# Nanobody design against a Bacteroidia zinc-binding protein

The target is a zinc-binding protein from Bacteroidia.

Target sequence: MEAKLSGCDKKSVKVVFACSGTADVGELSDLVARKLQKKMKVQMKCLASVGAGVPEMIDSIRGAKILVIDGCSKDCGKLILCKNEISDFTHLRLTELGYTKGATLADAHNVDAVYEVASALL

Starting nanobody, numbered sequentially along the chain: QVQLQESGGGLVQAGGSLRLSCAASGSVDKINLYGWYRQAPGKLRELVAAIVRKDKIVYADSVKGRFTISRDNAKNTVYLQMNSLKAEDTAVYYCNAQVNVNGRNYQYWGQGTQVTVSS

Backbone model:
């Protein structure tokens, strides 16, 4: 599906979503997404707006390059996008990188390590 | 502790191929991420390709379709087959292994091997 743009290709828009749940791995996902927005030309967008089906939000991310960061195997971020018929995204689950729910520091060191993986995926 | 030994870098013409190798020794059974990063002059280090846990493979978008990571478990060695090389691929390539212990990520790095792609 092509989007009509006035001088900009929507495919050049980069978006990140984070699970941002209450668990430590959710906090880590949130902090990584915030670093991506701060250090790169990436927009961190509100996952809750997608989950609520807000039409403006859904329309704004169609055709964008999307990274979804989930903390654990519940994959809340991935599921939210899929339920809203957005399937073209890259998914990063932090527990697959060996971070354990309930036993993970959301500190600068771990944020930097995950940031390096996440930035390569955008 | 994990020790990493890289080999296979060099000079190659654009469009050419190289194969990098990285042998791991020490506490290799605890590795969560095993693969390759690269750093070009004046740029930040970036992930190129990695094997996560047993079987998930991650590639940077810039190398998908051109690079292939593979693993020989008997030798605890990962390989990076780099095809259709471009000038943009010029960098020092580092082997990297990551282990998570008590909530903290630990990274082990090889010495780096230079890959230079000439036009």
């Amino acid at each position: 599906m092509e989007a009509k743009l006035s001088g900009c290709d929507k495919k050049s828009v980069k978006v990140v979503f984070a699970c941002s749940g209450t668990a430590d791995v959710g906090e880590l996902s949130d902090l990584v997404a915030r670093k991506l927005q701060k250090k790169m030309k990436v927009q961190m967008k509100c996952l809750a707006s997608v989950g609520a089906g807000v039409p403006e939000m859904i329309d704004s991310i169609r055709g964008a390059k999307i990274l979804v960061i989930d903390g654990c195997s519940k994959d809340c971020g991935k599921l939210i996008l899929c339920k809203n018929e957005i399937s073209d995204f890259t998914h990063l689950r932090l527990t697959e990188l060996g971070y354990t729910k309930g036993a993970t520091l959301a500190d600068a060191h771990n944020v930097d390590a995950v940031y390096e993986v996440a930035s390569a995926l955008l | 502790q994990v020790q990493l030994q890289e080999s296979g870098g060099g000079l190659v013409q654009a469009g050419g191929s190289l194969r990098l190798s990285c042998a791991a020794s020490g506490s290799v059974d605890k590795i969560n991420l095993y693969g390759w990063y690269r750093q070009a002059p004046g740029k930040l280090r970036e992930l190129v390709a990695a094997i996560v846990r047993k079987d998930k493979i991650v590639y940077a978008d810039s190398v998908k379709g051109r690079f292939t990571i593979s693993r020989d478990n008997a030798k605890n060695t990962v390989y990076l087959q780099m095809n259709s090389l471009k000038a943009e691929d010029t960098a020092v390539y580092y082997c990297n292994a990551q282990v998570n212990v008590n909530g903290r990520n630990y990274q082990y790095w090889g010495q780096g091997t230079q890959v230079t792609v000439s036009s």

All structures and binding outcomes here come from computation rather than experiment.

## 1. Gly103 to Tyr

The first round changes nanobody Gly103 to Tyr in CDR3. The glycine backbone hydrogen-bonds to target Ala103, Leu105 and Asn110. In silico, affinity declines relative to the starting design, which remains the working design. The variant has no reliable placement, possibly because this close backbone approach leaves no room for a ring.

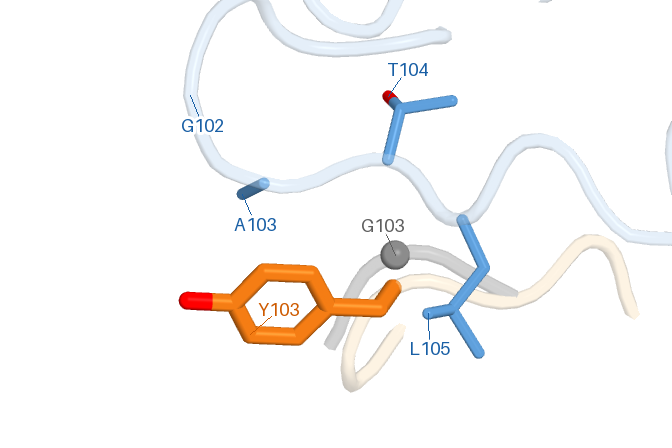
Gly103 to Tyr near target Ala103, Thr104 and Leu105, with the old side chain in gray, the new one in orange and target residues in blue. In every panel, a dashed line is a polar contact in that particular model; some don't hold up in repeat predictions, and the text doesn't count them.

## 2. Gly103 to Asp

The same hydrogen-bonded glycine changes to Asp. The predicted affinity trails that of the working design by a wide margin, and the change is dropped. The binding geometry is again uncertain. A carboxylate may both crowd the target loop and lose favorable contact with water.

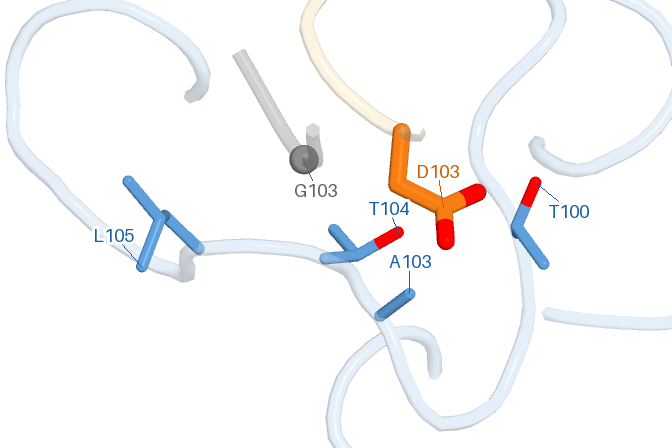
Gly103 to Asp, overlaid on the earlier pose, near target Thr100, Ala103, Thr104 and Leu105.

## 3. Lys56 to Arg and Asn100 to Ile

Nanobody Lys56 changes to Arg in CDR2, and Asn100 to Ile in CDR3. The lysine forms a salt bridge with target Glu96, while the asparagine lies against target Gly98 and Tyr99 and hydrogen-bonds to the Leu97 backbone. The double mutant is predicted to bind more avidly and becomes the working design.

Arg56 keeps the salt bridge and adds a hydrogen bond to the backbone of target His91. Ile100 gives up the hydrogen bond but still rests on Gly98 and Tyr99. Nanobody Asn105 gains a hydrogen bond to target Tyr99, while Val52 loses touch with target Glu96 and Gly103 with target Ala103. Arginine's extra donors and isoleucine's nonpolar surface could each help, and their effects cannot be separated.

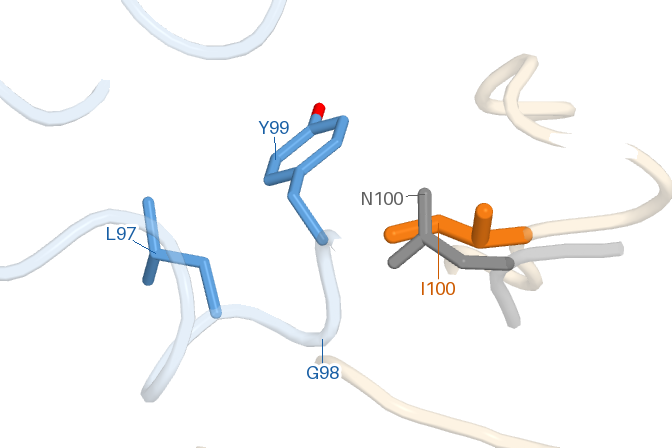
Asn100 to Ile beside target Leu97, Gly98 and Tyr99.

## 4. Gly103 to Arg

Nanobody Gly103, whose backbone now bonds to target Leu105 and Asn110, changes to Arg. Modelled binding appears greatly diminished, so glycine stays. No dependable arrangement of the complex emerges. Since both positive and negative side chains fare poorly, space is a likelier constraint than charge.

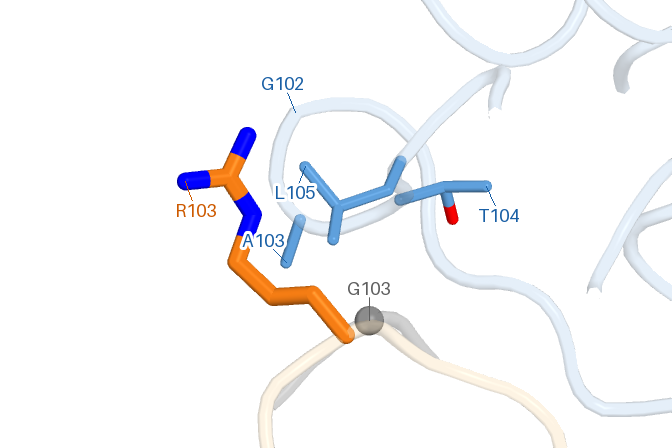
Gly103 to Arg near target Gly102, Ala103, Thr104 and Leu105.

## 5. Ile100 to Arg

Nanobody Ile100, which covers target Gly98 and Tyr99, changes to Arg. The computed complex is far less stable, and the change is discarded. The variant cannot be positioned with confidence, but a long, charged side chain plausibly suits this uncharged patch poorly.

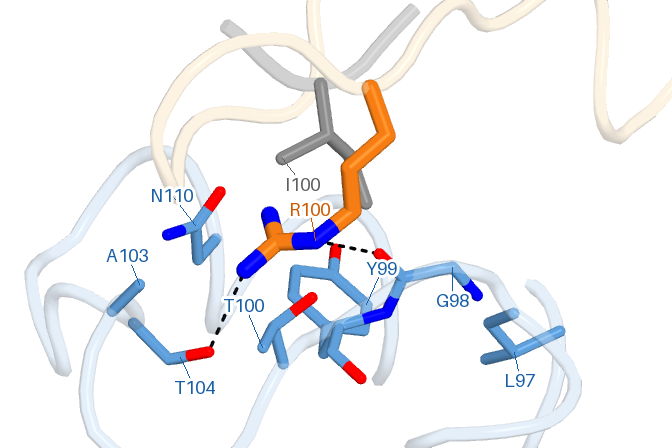
Ile100 to Arg among target Leu97, Gly98, Tyr99, Thr100 and nearby residues.

## 6. Arg104 to Lys

Nanobody Arg104 in CDR3 changes to Lys. The arginine leans on target Leu105 and His109 and forms a salt bridge with Asp107. One would expect the variant to bind about as tightly as the working design, which is retained.

Of those partners, Lys104 keeps only Leu105. Nanobody Gly103 regains its backbone bond to target Ala103, and Asn105 loses contact with target Ala113. The salt bridge therefore seems dispensable, at least while the positive charge remains.

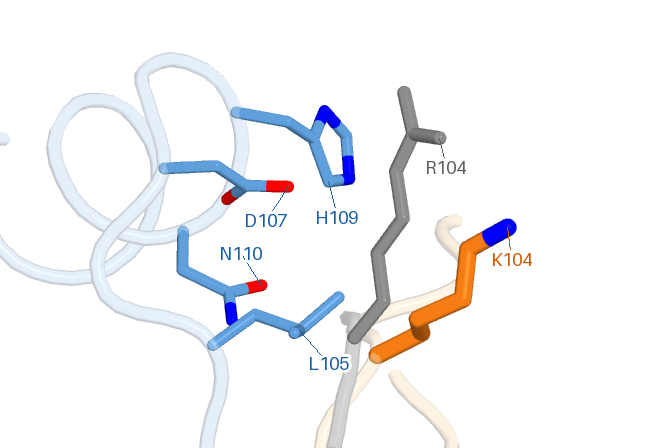
Arg104 to Lys near target Leu105, Asp107, His109 and Asn110.

## 7. Ile100 to Gln

Nanobody Ile100, seated on target Gly98 and Tyr99, changes to Gln. Computed affinity declines, so isoleucine stays. Gln100 keeps both contacts and restores the hydrogen bond to the target Leu97 backbone, but nanobody Asn105 loses its bond to Tyr99. Nonpolar coverage seems more valuable here than a hydrogen bond that must compete with water.

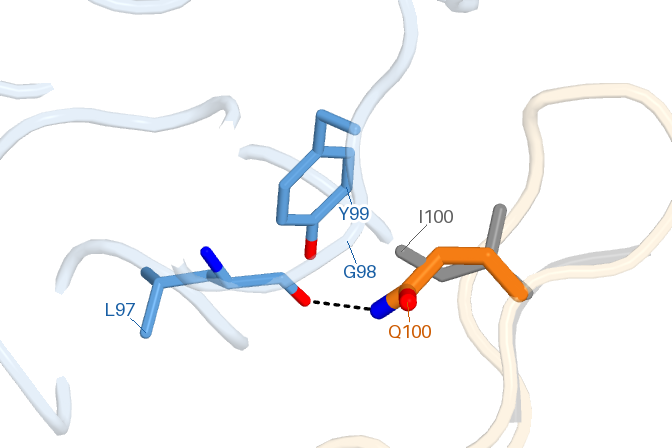
Ile100 to Gln beside target Leu97, Gly98 and Tyr99.

## 8. Leu33 to Gln and Gly103 to Ala

Nanobody Leu33 in CDR1, which only grazes target Val117, changes to Gln. Gly103, bonded to target Leu105 and Asn110, changes to Ala. The predicted affinity falls well short of the working design's, and neither change is kept. The variant's placement is unresolved. Earlier results suggest that even a methyl group could disturb position 103, although Gln33 may also be responsible.

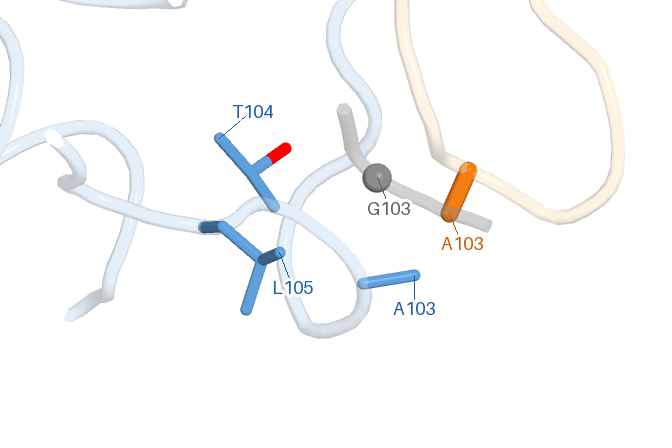
Gly103 to Ala, overlaid on the earlier pose, near target Ala103, Thr104 and Leu105.

## 9. Gly103 to His

Nanobody Gly103, with the same backbone bonds, changes to His. The mutant should bind much less avidly, according to the prediction, and is set aside. Once more there is no trustworthy bound geometry. The position may lack room for a side chain, or may need a backbone conformation that only glycine adopts easily.

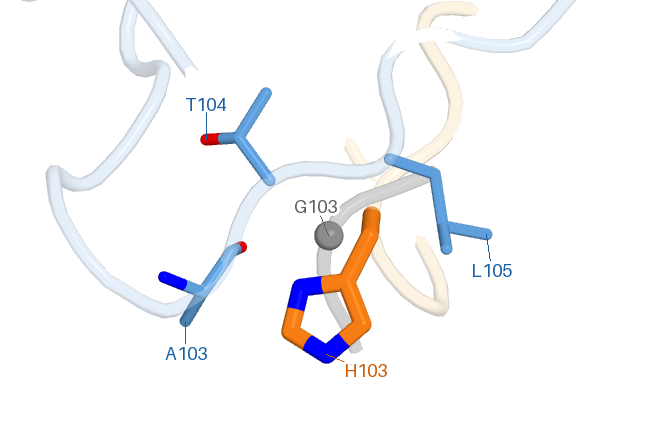
Gly103 to His near target Ala103, Thr104 and Leu105.

## 10. Gln98 to Val and Arg104 to Tyr

In CDR3, Gln98 changes to Val and Arg104 to Tyr. The glutamine brushes target Ala113, and the arginine engages target Leu105, Asp107 and His109. With both changes present, predicted binding appears sharply diminished, and the working design stands.

Val98 makes no consistent contact, and Tyr104 holds only target His109. The framework also shifts: Tyr37, Leu47 and Asp61 lose contacts with target Glu116, Val117 and Ala120, respectively, and Lys64 approaches the like-charged target Lys65. These costs apparently outweigh new contacts from nanobody Val58 and Gly103, but cannot be assigned to either change alone.

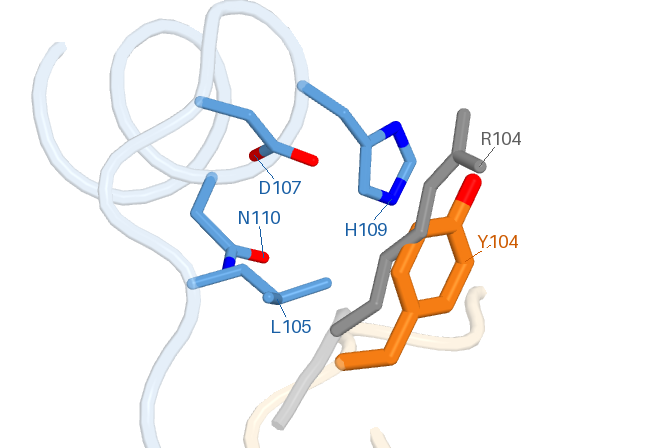
Arg104 to Tyr near target Leu105, Asp107, His109 and Asn110.

## 11. Tyr59 to Val and Arg104 to Glu

Nanobody Tyr59 in CDR2, lightly touching target Ala120 and Leu121, changes to Val. Arg104, the partner of target Asp107, changes to Glu. The modelled complex is much less stable, so both changes are dropped.

Val59 only skims target Ala120, and Glu104 only skims target Leu105 and Asn110. Nanobody Gly103 trades its bond to target Leu105 for one to Ala103, and Lys64 again nears target Lys65. Repulsion between Glu104 and Asp107 is a plausible cause, though losing the tyrosine may also contribute.

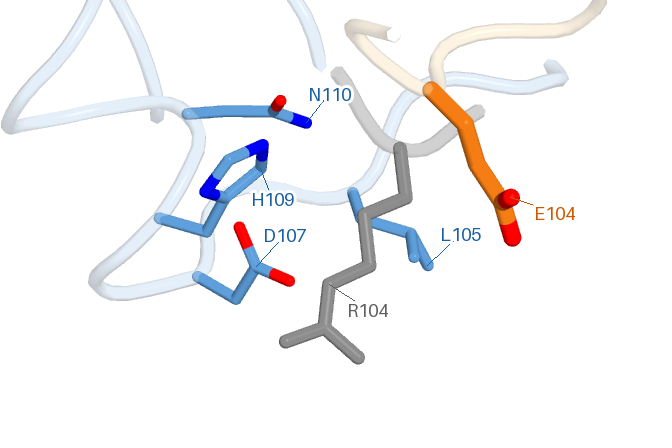
Arg104 to Glu near target Leu105, Asp107, His109 and Asn110.

## 12. Lys54 to Gly and Asn105 to Pro

Nanobody Lys54 in CDR2, which has no persistent target contact, changes to Gly, and Asn105 in CDR3 changes to Pro. The asparagine touches target Tyr99 and Ala113, and hydrogen-bonds to Tyr99 and, through its backbone, to Asn110. The variant is expected to bind far more weakly and is not kept.

Its position on the target is uncertain. Proline lacks a backbone NH and restricts the loop, which could disrupt the bond to Asn110, but added flexibility from Gly54 may matter too.

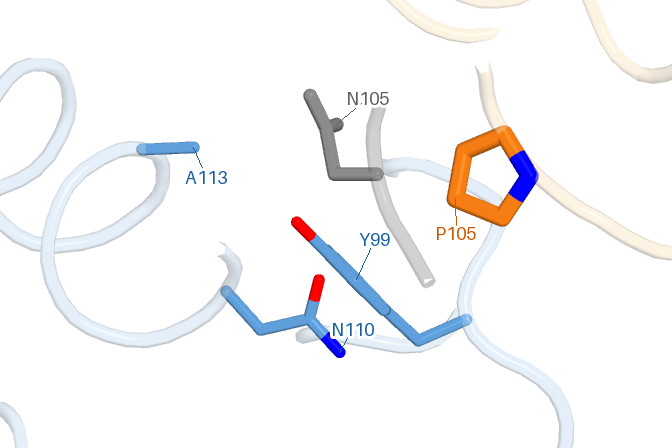
Asn105 to Pro, overlaid on the earlier pose, near target Tyr99, Asn110 and Ala113.

## 13. Asn105 to Val

Nanobody Asn105, in contact with target Tyr99, Asn110 and Ala113, changes to Val. In silico, affinity improves, and the variant becomes the working design. Val105 leaves Tyr99, nestles against target His109 and Ala113, and keeps the backbone bond to Asn110. A compact, beta-branched side chain probably fits this helix surface well and may also steady the loop.

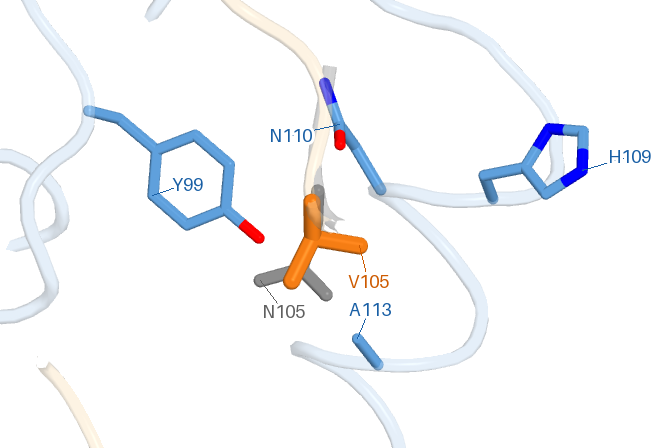
Asn105 to Val beside target Tyr99, His109, Asn110 and Ala113.

## 14. Val105 to Leu

Nanobody Val105, resting on target His109 and Ala113, changes to Leu. The predicted affinity trails far behind that of the working design, so valine stays. Leu105 of the nanobody touches target Tyr99 and Ala113, with backbone bonds to His109 and Asn110, while neighboring Arg104 loses contact with target Leu105. These contacts do not explain so large a drop, but shape seems to matter beyond hydrophobicity.

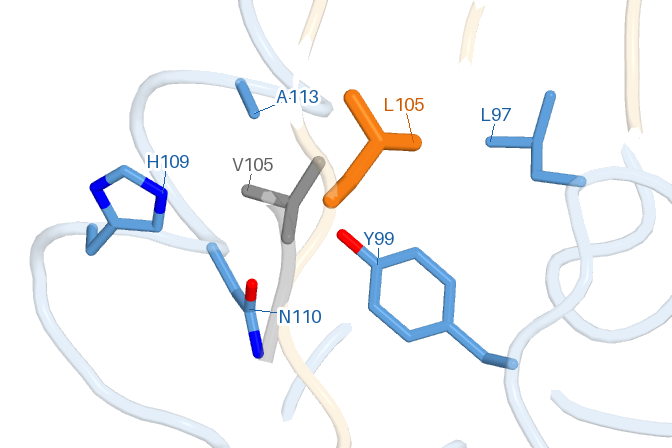
Val105 to Leu among target Leu97, Tyr99, His109, Asn110 and Ala113.

## 15. Val52 to Leu

Nanobody Val52 in CDR2, which contacts target Leu97, changes to Leu. The mutant is predicted to bind more avidly and becomes the working design. Leu52 reaches both target Glu96 and Leu97. Nanobody Arg53 gains a backbone-to-backbone bond with Glu96, Arg56 settles against the same residue, and Asn32 meets target Gly98. The longer side chain probably fills a gap and seats CDR2 more snugly.

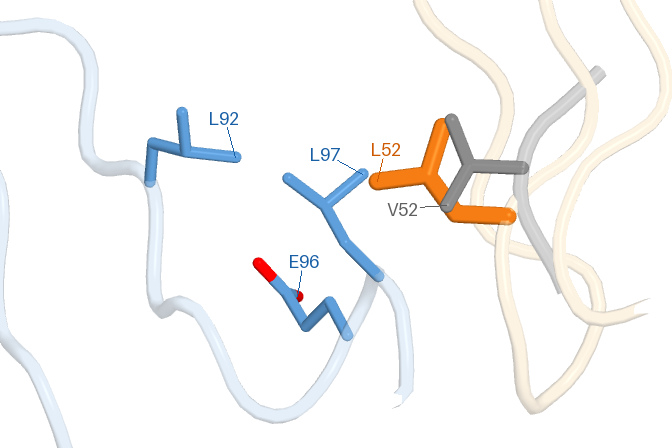
Val52 to Leu beside target Leu92, Glu96 and Leu97.

## 16. Arg53 to Glu

Nanobody Arg53 in CDR2, which lies against target Glu96 and bonds to its backbone, changes to Glu. Modelled binding appears essentially unaffected, and the working design keeps arginine. Glu53 preserves both interactions despite the charge reversal, suggesting that this position contributes mainly through its backbone.

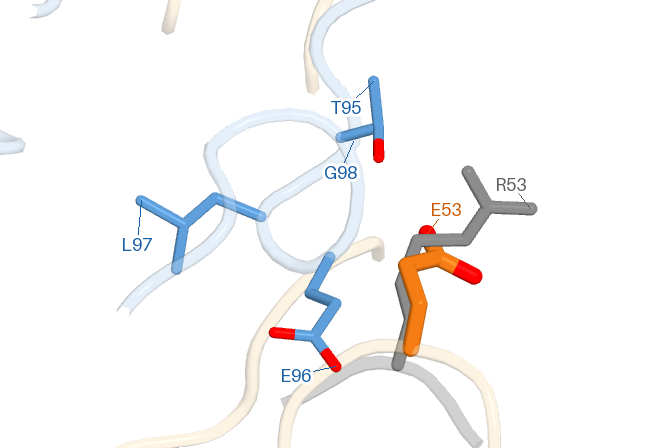
Arg53 to Glu beside target Thr95, Glu96, Leu97 and Gly98.

## The resulting design

The best design is the one from round 15, carrying Val52 to Leu, Lys56 to Arg, Asn100 to Ile and Asn105 to Val. It is predicted to bind far better than the starting nanobody, with a confidently modelled interface.

Final sequence: QVQLQESGGGLVQAGGSLRLSCAASGSVDKINLYGWYRQAPGKLRELVAAILRKDRIVYADSVKGRFTISRDNAKNTVYLQMNSLKAEDTAVYYCNAQVIVNGRVYQYWGQGTQVTVSS

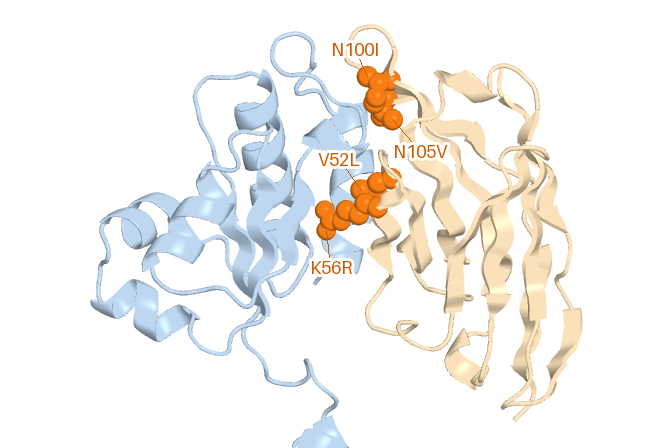
The final complex, with the target in pale blue, the nanobody in pale orange and side chains that differ from the start as orange spheres.

## What the predictions favor

In CDR3, the predictions favor glycine at 103, with its backbone bonded to target Leu105 and Asn110. They favor nonpolar side chains of specific shape on either side: isoleucine at 100 over target Gly98 and Tyr99, and valine at 105 against target His109 and Ala113. Position 104, near target Asp107, accepts arginine or lysine.

In CDR2, leucine at 52 is favored against target Glu96 and Leu97. Arginine at 56 bridges Glu96 and the His91 backbone, though its benefit is not isolated, and position 53 tolerates either charge. Nanobody Tyr37, Leu47 and Val58 cover target Glu116, Val117, Ala120 and Leu121, and Asp61 pairs with target Lys65, but no round varies these positions.

The predictions argue against replacing Gly103, against arginine or glutamine at 100, and against leucine at 105. Proline at 105 and tyrosine or glutamate at 104 also warrant caution, although each appears only alongside another change.